Q: The binder covers a mostly helical surface, with a short stretch of strand, on a bacterial DUF5678 domain-containing protein.

The target is: MNKQELFEKNLVLTTEFSRYVLEHPEVAKRIPKDAVVVILPEYDQELAEENLKIAKARREKDQPLVLVKVEKLAPVRKSRLVRPKVEIASV

The starting nanobody, numbered sequentially rather than by an antibody scheme, is: QVKLQESGGGLVQPGESLTLSCAVSVRITNLLVIGWYRQAPGKQREMVASIFMFGLIFYLDSVKGRFTVSRDNTKNTVKLQMNSLKPEDTAIYYCNAFEFKEGEIEDYWGQGTQVTVSS

Computed backbone of the complex, before any changes:
Amino acid sequence: MNKQELFEKNLVLTTEFSRYVLEHPEVAKRIPKDAVVVILPEYDQELAEENLKIAKARREKDQPLVLVKVEKLAPVRKSRLVRPKVEIASV
Amino acid sequence: QVKLQESGGGLVQPGESLTLSCAVSVRITNLLVIGWYRQAPGKQREMVASIFMFGLIFYLDSVKGRFTVSRDNTKNTVKLQMNSLKPEDTAIYYCNAFEFKEGEIEDYWGQGTQVTVSS
């Protein structure tokens, strides 16, 4: 997957997670202040693997890593994330 | 409307460093992506470095390890630290941001700052 493709797909995922958090403010409270949040689309294994690699390469020592596992995207409406699972990764 | 203002460009010798700064008119934490693009004469504009809202950072391969992008949420600025500059880094550098507004993604651009690395 080339760099432009990674950027564009992550722009979509970031937009949708931003929308989800606006609709579900309790999720924002669960994310540690200095965390790196990585969105892992289960429907696109290559994208999920690349996102995780990028996040791990940039994570500072002891910085929390929050995993947002996405089973699928809903049709365009409000947020397209369907029941995302939000986890804080143990190191 | 998001306004972006770059500073810090200039003329340097190969191997030297520069720091670019971008002042942002809205809360930087509300932007989906903010970062730097560059355009050399006769070339397409290319992404140099980008910070996504939730912490992912992307770099152009040719600058990886030499350039570092960072944001300061309290000062509402984004910086690009450019080390080990090469003549091929000569370009106009643009600050760029993406905002999600009313169901749409909108992008904004600064006016650009010239970086020249003598050959």

What are the answers based on?

A: All structures and outcomes are computed, with nothing measured in a lab. Each round edits the template, meaning the best design so far, and is compared with it.

Q: How would you categorise L32I/F54N?

A: As predicted to reduce affinity. In CDR1, Leu32 lies against target Leu11, Thr14 and Thr15, while isoleucine reaches only Thr14. In CDR2, asparagine keeps Phe54's backbone hydrogen bond to target Val37 but gives up Thr14, Phe17 and Ser18. Lost nonpolar packing probably explains the drop.

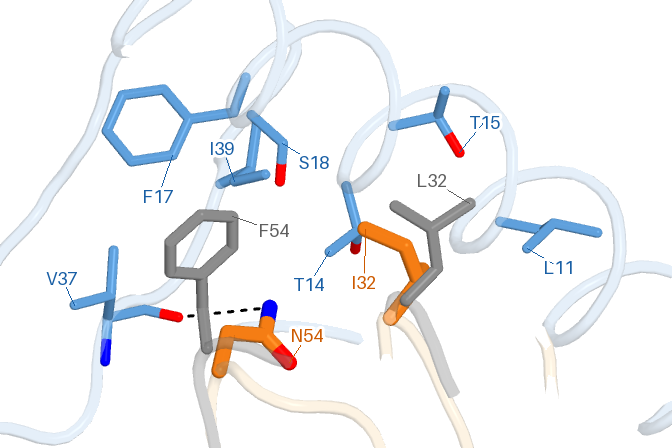
L32I/F54N near target Leu11, Thr14, Phe17 and Val37, with old side chains gray, new ones orange and target residues blue. Dashes in these pictures mark polar contacts in a single prediction; only those that persist from model to model count as bonds in the text.

Q: What happens to binding with L32E/L56W?

A: It is predicted to go down. Glu32 trades leucine's packing for hydrogen bonds to target Thr14 and Ser18, which may not repay the cost of shielding a charge from water. In CDR2, the bulky Trp56 leaves target Ala55 for Asn10, Val38 and Asn51.

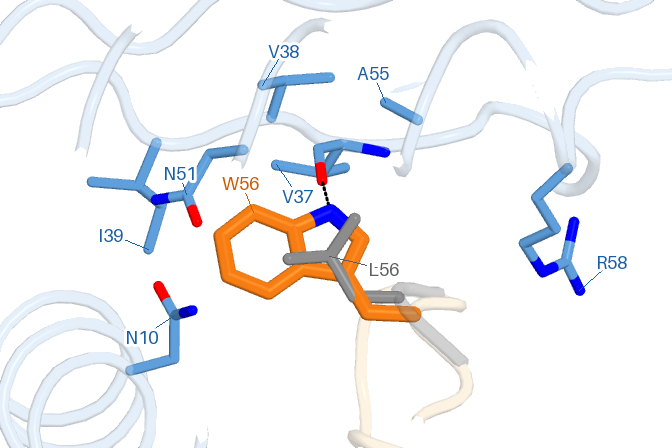
L56W beside target Asn10, Val38, Asn51 and Ala55.

Q: Is T29S/I57E expected to enhance or reduce affinity?

A: It is expected to enhance it, and becomes the template. In CDR2, Glu57 rests against target Arg58 as isoleucine did, and its negative charge adds a salt bridge. That is the likelier cause, since CDR1 position 29 has no lasting target contact either way, but the edits are not tested separately.

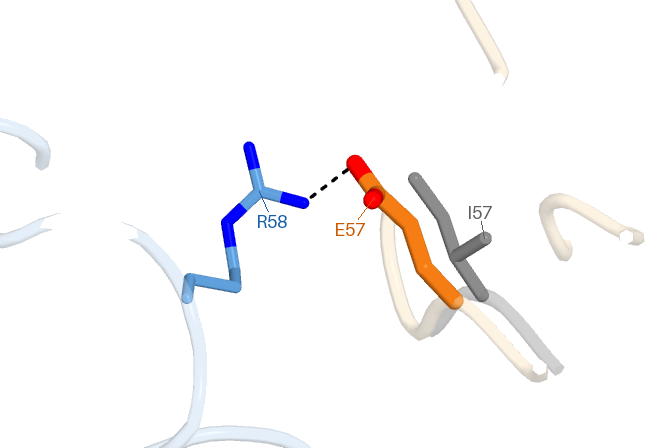
I57E beside target Arg58.

Q: Does F52Q/F98L bind less well than the template?

A: Yes, far less well by prediction, and the complex cannot be placed reliably. Phe52 in CDR2 covers target Phe7, Asn10, Leu11 and Thr14, and Phe98 in CDR3 shares Phe7 and Leu11. Removing both rings plausibly strips this hydrophobic patch of its partners.

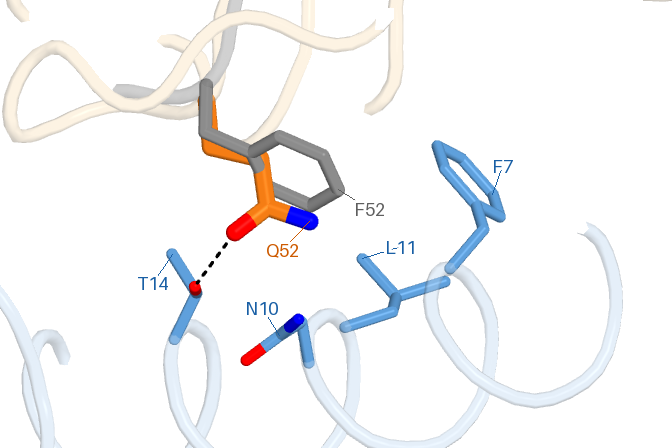
F52Q near target Phe7, Asn10, Leu11 and Thr14.

Q: Which category does G55F/L56M fall into?

A: Strongly affinity-reducing, as modelled, with no dependable binding geometry. In the template, CDR2's Gly55 grazes target Val36, and Leu56 sits against target Ile54 and Ala55. Glycine permits backbone shapes that other residues resist, so replacing it may distort the loop.

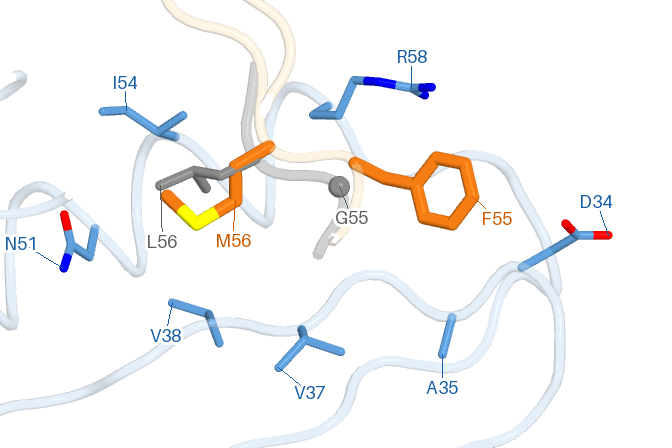
G55F/L56M near target Ala35, Val37 and Ile54.

Q: Where does binding go with G55R/I105E?

A: Sharply down, in the prediction. Arg55 reaches target Asp34 and Val36 and hydrogen-bonds to the backbone of Lys33. However, Glu105 in CDR3 loses isoleucine's contact with target Leu11, and binder Met53 and Phe54 both leave target Ser18. The new contacts apparently fail to compensate.

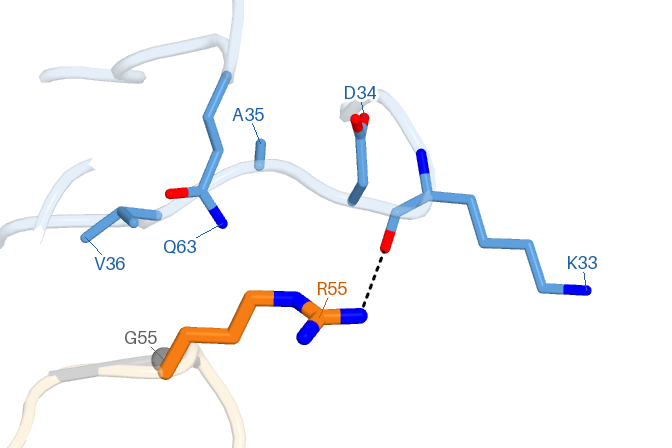
G55R beside target Lys33, Asp34 and Val36.

Q: Should F54H/F100W enhance or reduce affinity?

A: A large reduction is expected, and the binder's placement becomes uncertain. Histidine puts a more polar ring where Phe54 meets target Phe17 and Val37. Tryptophan enlarges CDR3's Phe100, which lies on target Thr15 and Arg19. Either could spoil the fit.

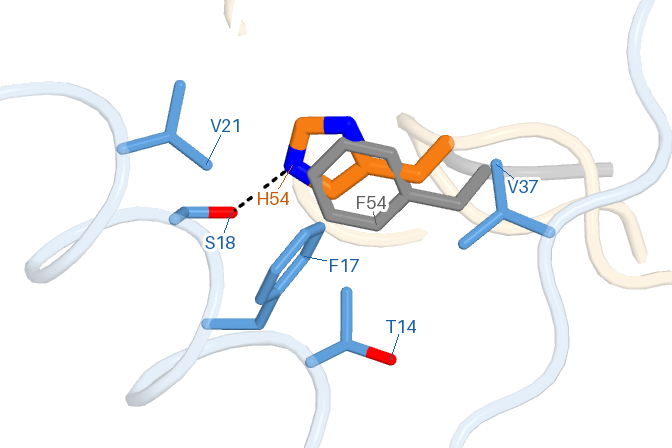
F54H near target Thr14, Phe17, Ser18 and Val37.

Q: Is G55W/F98W a weaker binder than the template?

A: Yes, it is predicted to be much weaker, with no trustworthy docking. Both edits add bulk, one beside target Val36 and the other against target Phe7 and Leu11. Crowding is possible, though there are no reliable new contacts to confirm it.

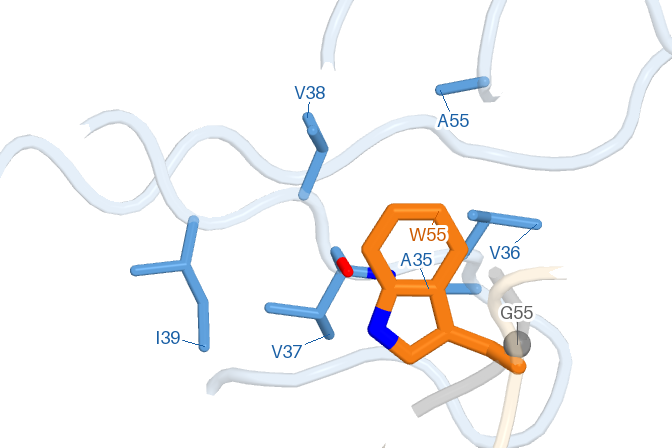
G55W, laid onto the template's pose, near target Ala35, Val36 and Val37.

Q: How would you classify L56I/F98V?

A: As heavily affinity-reducing in the prediction, which finds no convincing arrangement. Isoleucine branches closer to the backbone than leucine and may sit differently against target Ile54 and Ala55. Valine is probably too short to replace Phe98 on target Phe7 and Leu11.

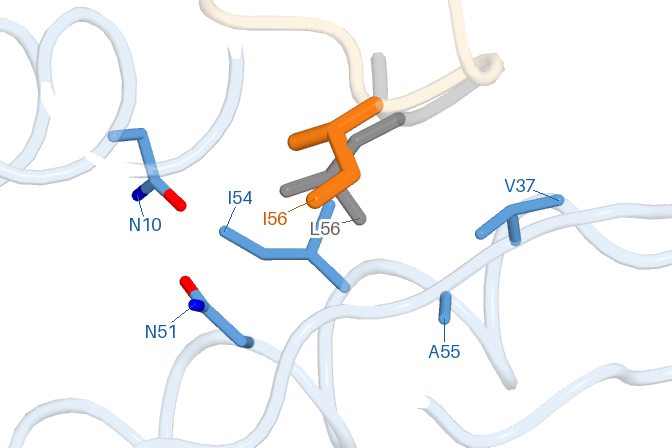
L56I near target Asn51, Ile54 and Ala55.

Q: What does F52Y/G55K do to binding?

A: It likely falls steeply, and the computed complex is unreliable. Tyrosine adds a hydroxyl that may find no partner around target Phe7 and Leu11. Lysine again removes the glycine beside target Val36, so the hydroxyl cannot be blamed alone.

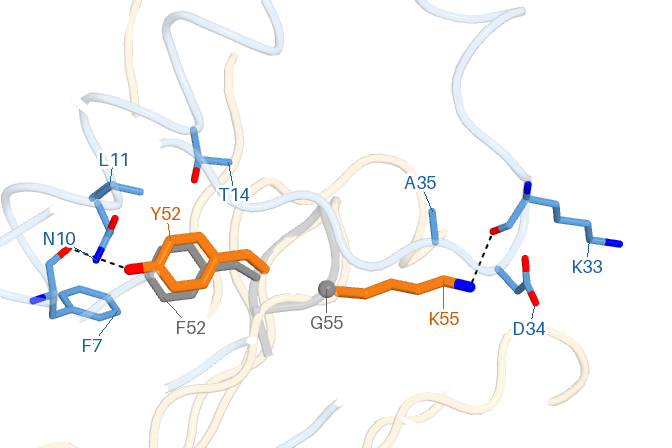
F52Y/G55K near target Phe7, Leu11, Lys33 and Asp34.

Q: Is F54L/F100A expected to raise or lower affinity?

A: To lower it greatly, leaving the binding position unresolved. Leucine offers target Thr14, Phe17 and Ser18 less surface than Phe54 does, and alanine can hardly span target Thr15 and Arg19 like Phe100. Both changes presumably thin the packing along this helix.

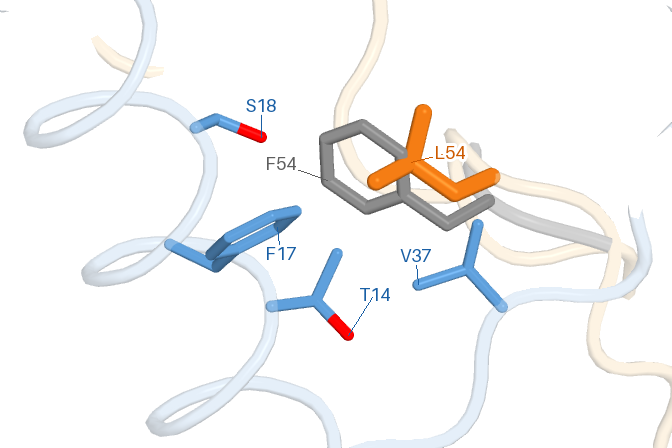
F54L near target Thr14, Phe17, Ser18 and Val37.

Q: Does V33A/Y59D bind less well than the template?

A: No, it is predicted to bind better, and becomes the template. In CDR2, Tyr59 only brushes target Lys3, whereas Asp59 forms a hydrogen bond to it involving the backbone and brings a complementary charge. In CDR1, Ala33 touches target Phe7 more lightly than valine, while binder Met47 and Ser50 now contact that ring, perhaps using the freed space. Either edit could be responsible.

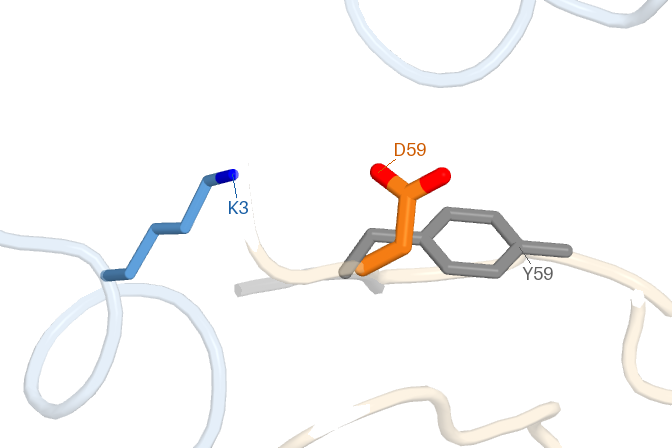
Y59D beside target Lys3.

Q: How does F52I/F98W classify?

A: As strongly affinity-reducing, by computation. Ile52 keeps target Phe7, Asn10 and Thr14 but loses Leu11, while Trp98 keeps Leu11 but loses Phe7. Each phenylalanine reaches both, so shape seems to matter as well as hydrophobicity. Binder Asp59 also loses its bond to target Lys3.

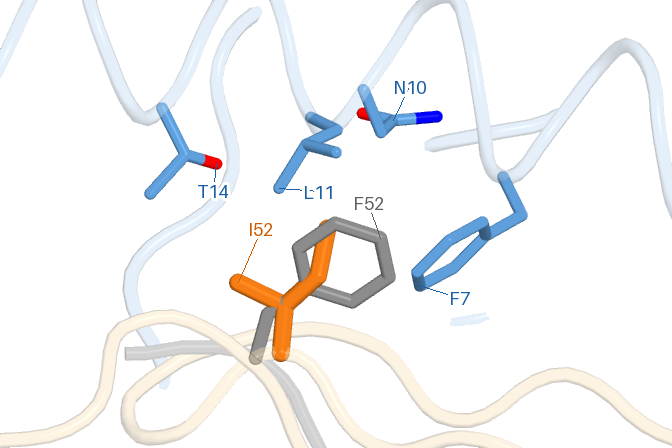
F52I near target Phe7, Asn10, Leu11 and Thr14.

Q: What happens to binding with F58L/I105L?

A: It likely stays put in the prediction, so the template stands. In CDR2, Leu58 keeps phenylalanine's contacts with target Leu6, Phe7 and Ile54, and Leu105 still meets target Leu11. A ring appears unnecessary at binder position 58 when that packing survives.

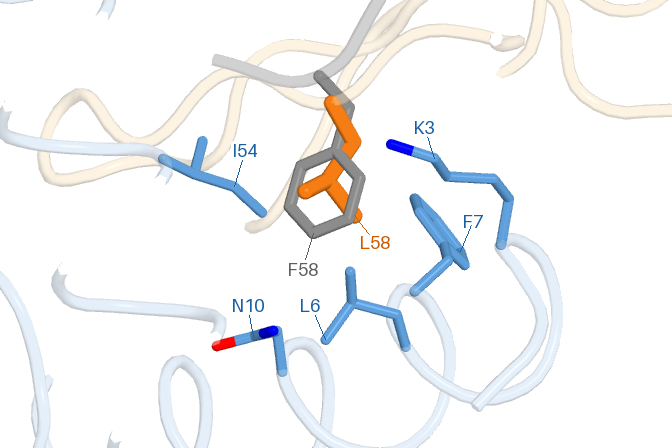
F58L near target Leu6, Phe7 and Ile54.

Q: Would F54L/F58M be enhancing or reducing?

A: It is expected to be markedly reducing. Leu54 retains the backbone bond to target Val37 but loses target Ser18, as does binder Met53. Met58 holds target Leu6 and Phe7 but misses Ile54. These modest losses do not fully explain so large a drop.

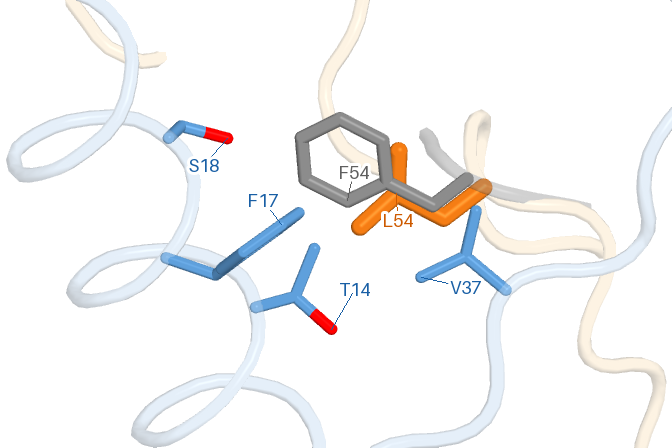
F54L beside target Thr14, Phe17, Ser18 and Val37.

Q: Does S50N/F58T bind more weakly than the template?

A: Yes, far more weakly, as modelled. Asn50 in CDR2 touches target Phe7 just as serine does. Thr58 only skims target Leu6 and Phe7 and loses Ile54, suggesting that it is too small and polar for this spot. Binder Asp59's bond to target Lys3 also disappears.

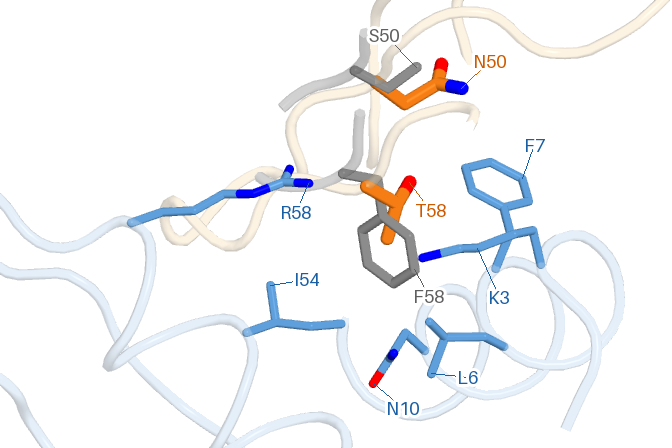
S50N/F58T near target Leu6, Phe7 and Ile54.

Q: How would you categorise L32Y/F100L?

A: As predicted to reduce affinity greatly, with no credible placement. Tyrosine may be too large for Leu32's place on target Leu11, Thr14 and Thr15, while leucine lacks the flat face that Phe100 offers target Thr15 and Arg19.

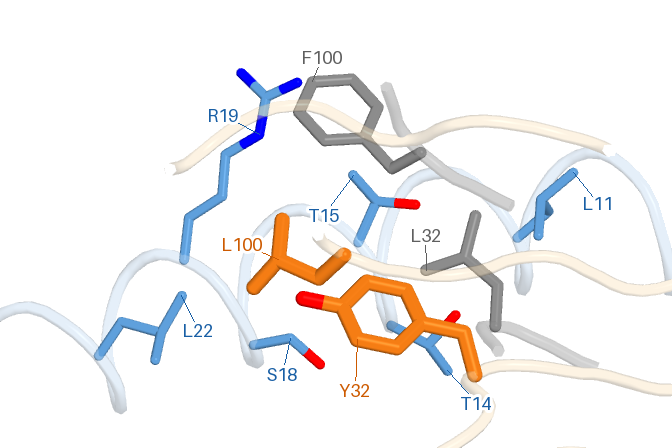
L32Y/F100L near target Leu11, Thr15 and Arg19.

Q: Which way does binding move with F52S/F58H?

A: Far down, according to the prediction, and the complex is poorly defined. Both phenylalanines contact target Phe7, so a small serine and a polar histidine probably leave that ring and its nonpolar neighbours poorly covered.

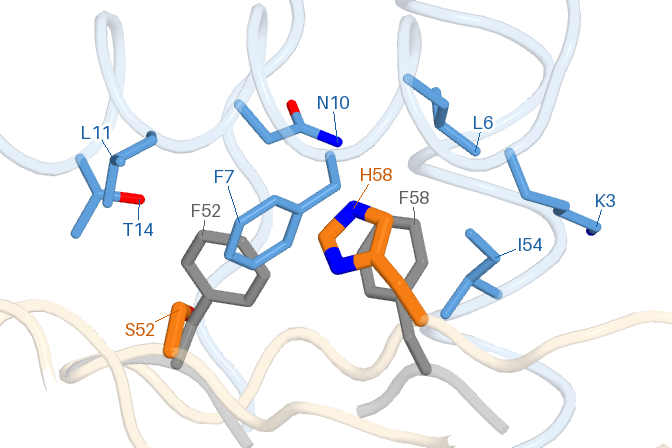
F52S/F58H near target Leu6, Phe7, Leu11 and Ile54.

Q: Which design is best overall?

A: The one carrying T29S/I57E and V33A/Y59D. It is predicted to bind far better than the starting nanobody, with a confidently modelled interface.

Its sequence is: QVKLQESGGGLVQPGESLTLSCAVSVRISNLLAIGWYRQAPGKQREMVASIFMFGLEFDLDSVKGRFTVSRDNTKNTVKLQMNSLKPEDTAIYYCNAFEFKEGEIEDYWGQGTQVTVSS

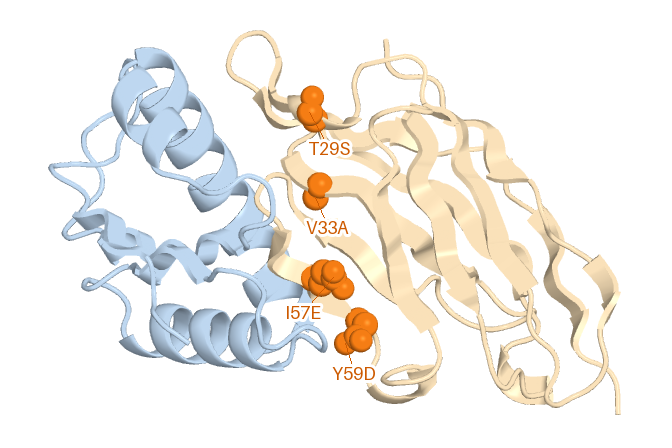
The final complex, with the target pale blue, the binder pale orange and side chains that differ from the start as orange spheres.

Q: What does this target want from a binder?

A: The predictions favor a closely fitted hydrophobic centre. Binder Phe52 and Phe98 cover target Phe7 and Leu11, while binder Leu32 and Phe100 continue along the helix to Thr15 and Arg19. Binder Phe54 packs on target Phe17 and bonds to the backbone of Val37, and binder Leu56 meets target Ile54 and Ala55. Binder positions 58 and 105 suit nonpolar side chains, with leucine tolerated at both.

At the edges, they favor acidic residues facing basic ones: binder Glu57 at target Arg58, and binder Asp59 and the original framework Asp61 at target Lys3. A small alanine is accommodated at binder position 33.

They disfavor shrinking, enlarging or adding polarity to the binder's phenylalanines at 52, 54, 98 and 100, replacing its Leu32 or Leu56, putting polar residues at 58, or swapping Gly55 for something large. Because every edit comes paired with another, these preferences for individual positions remain inferences.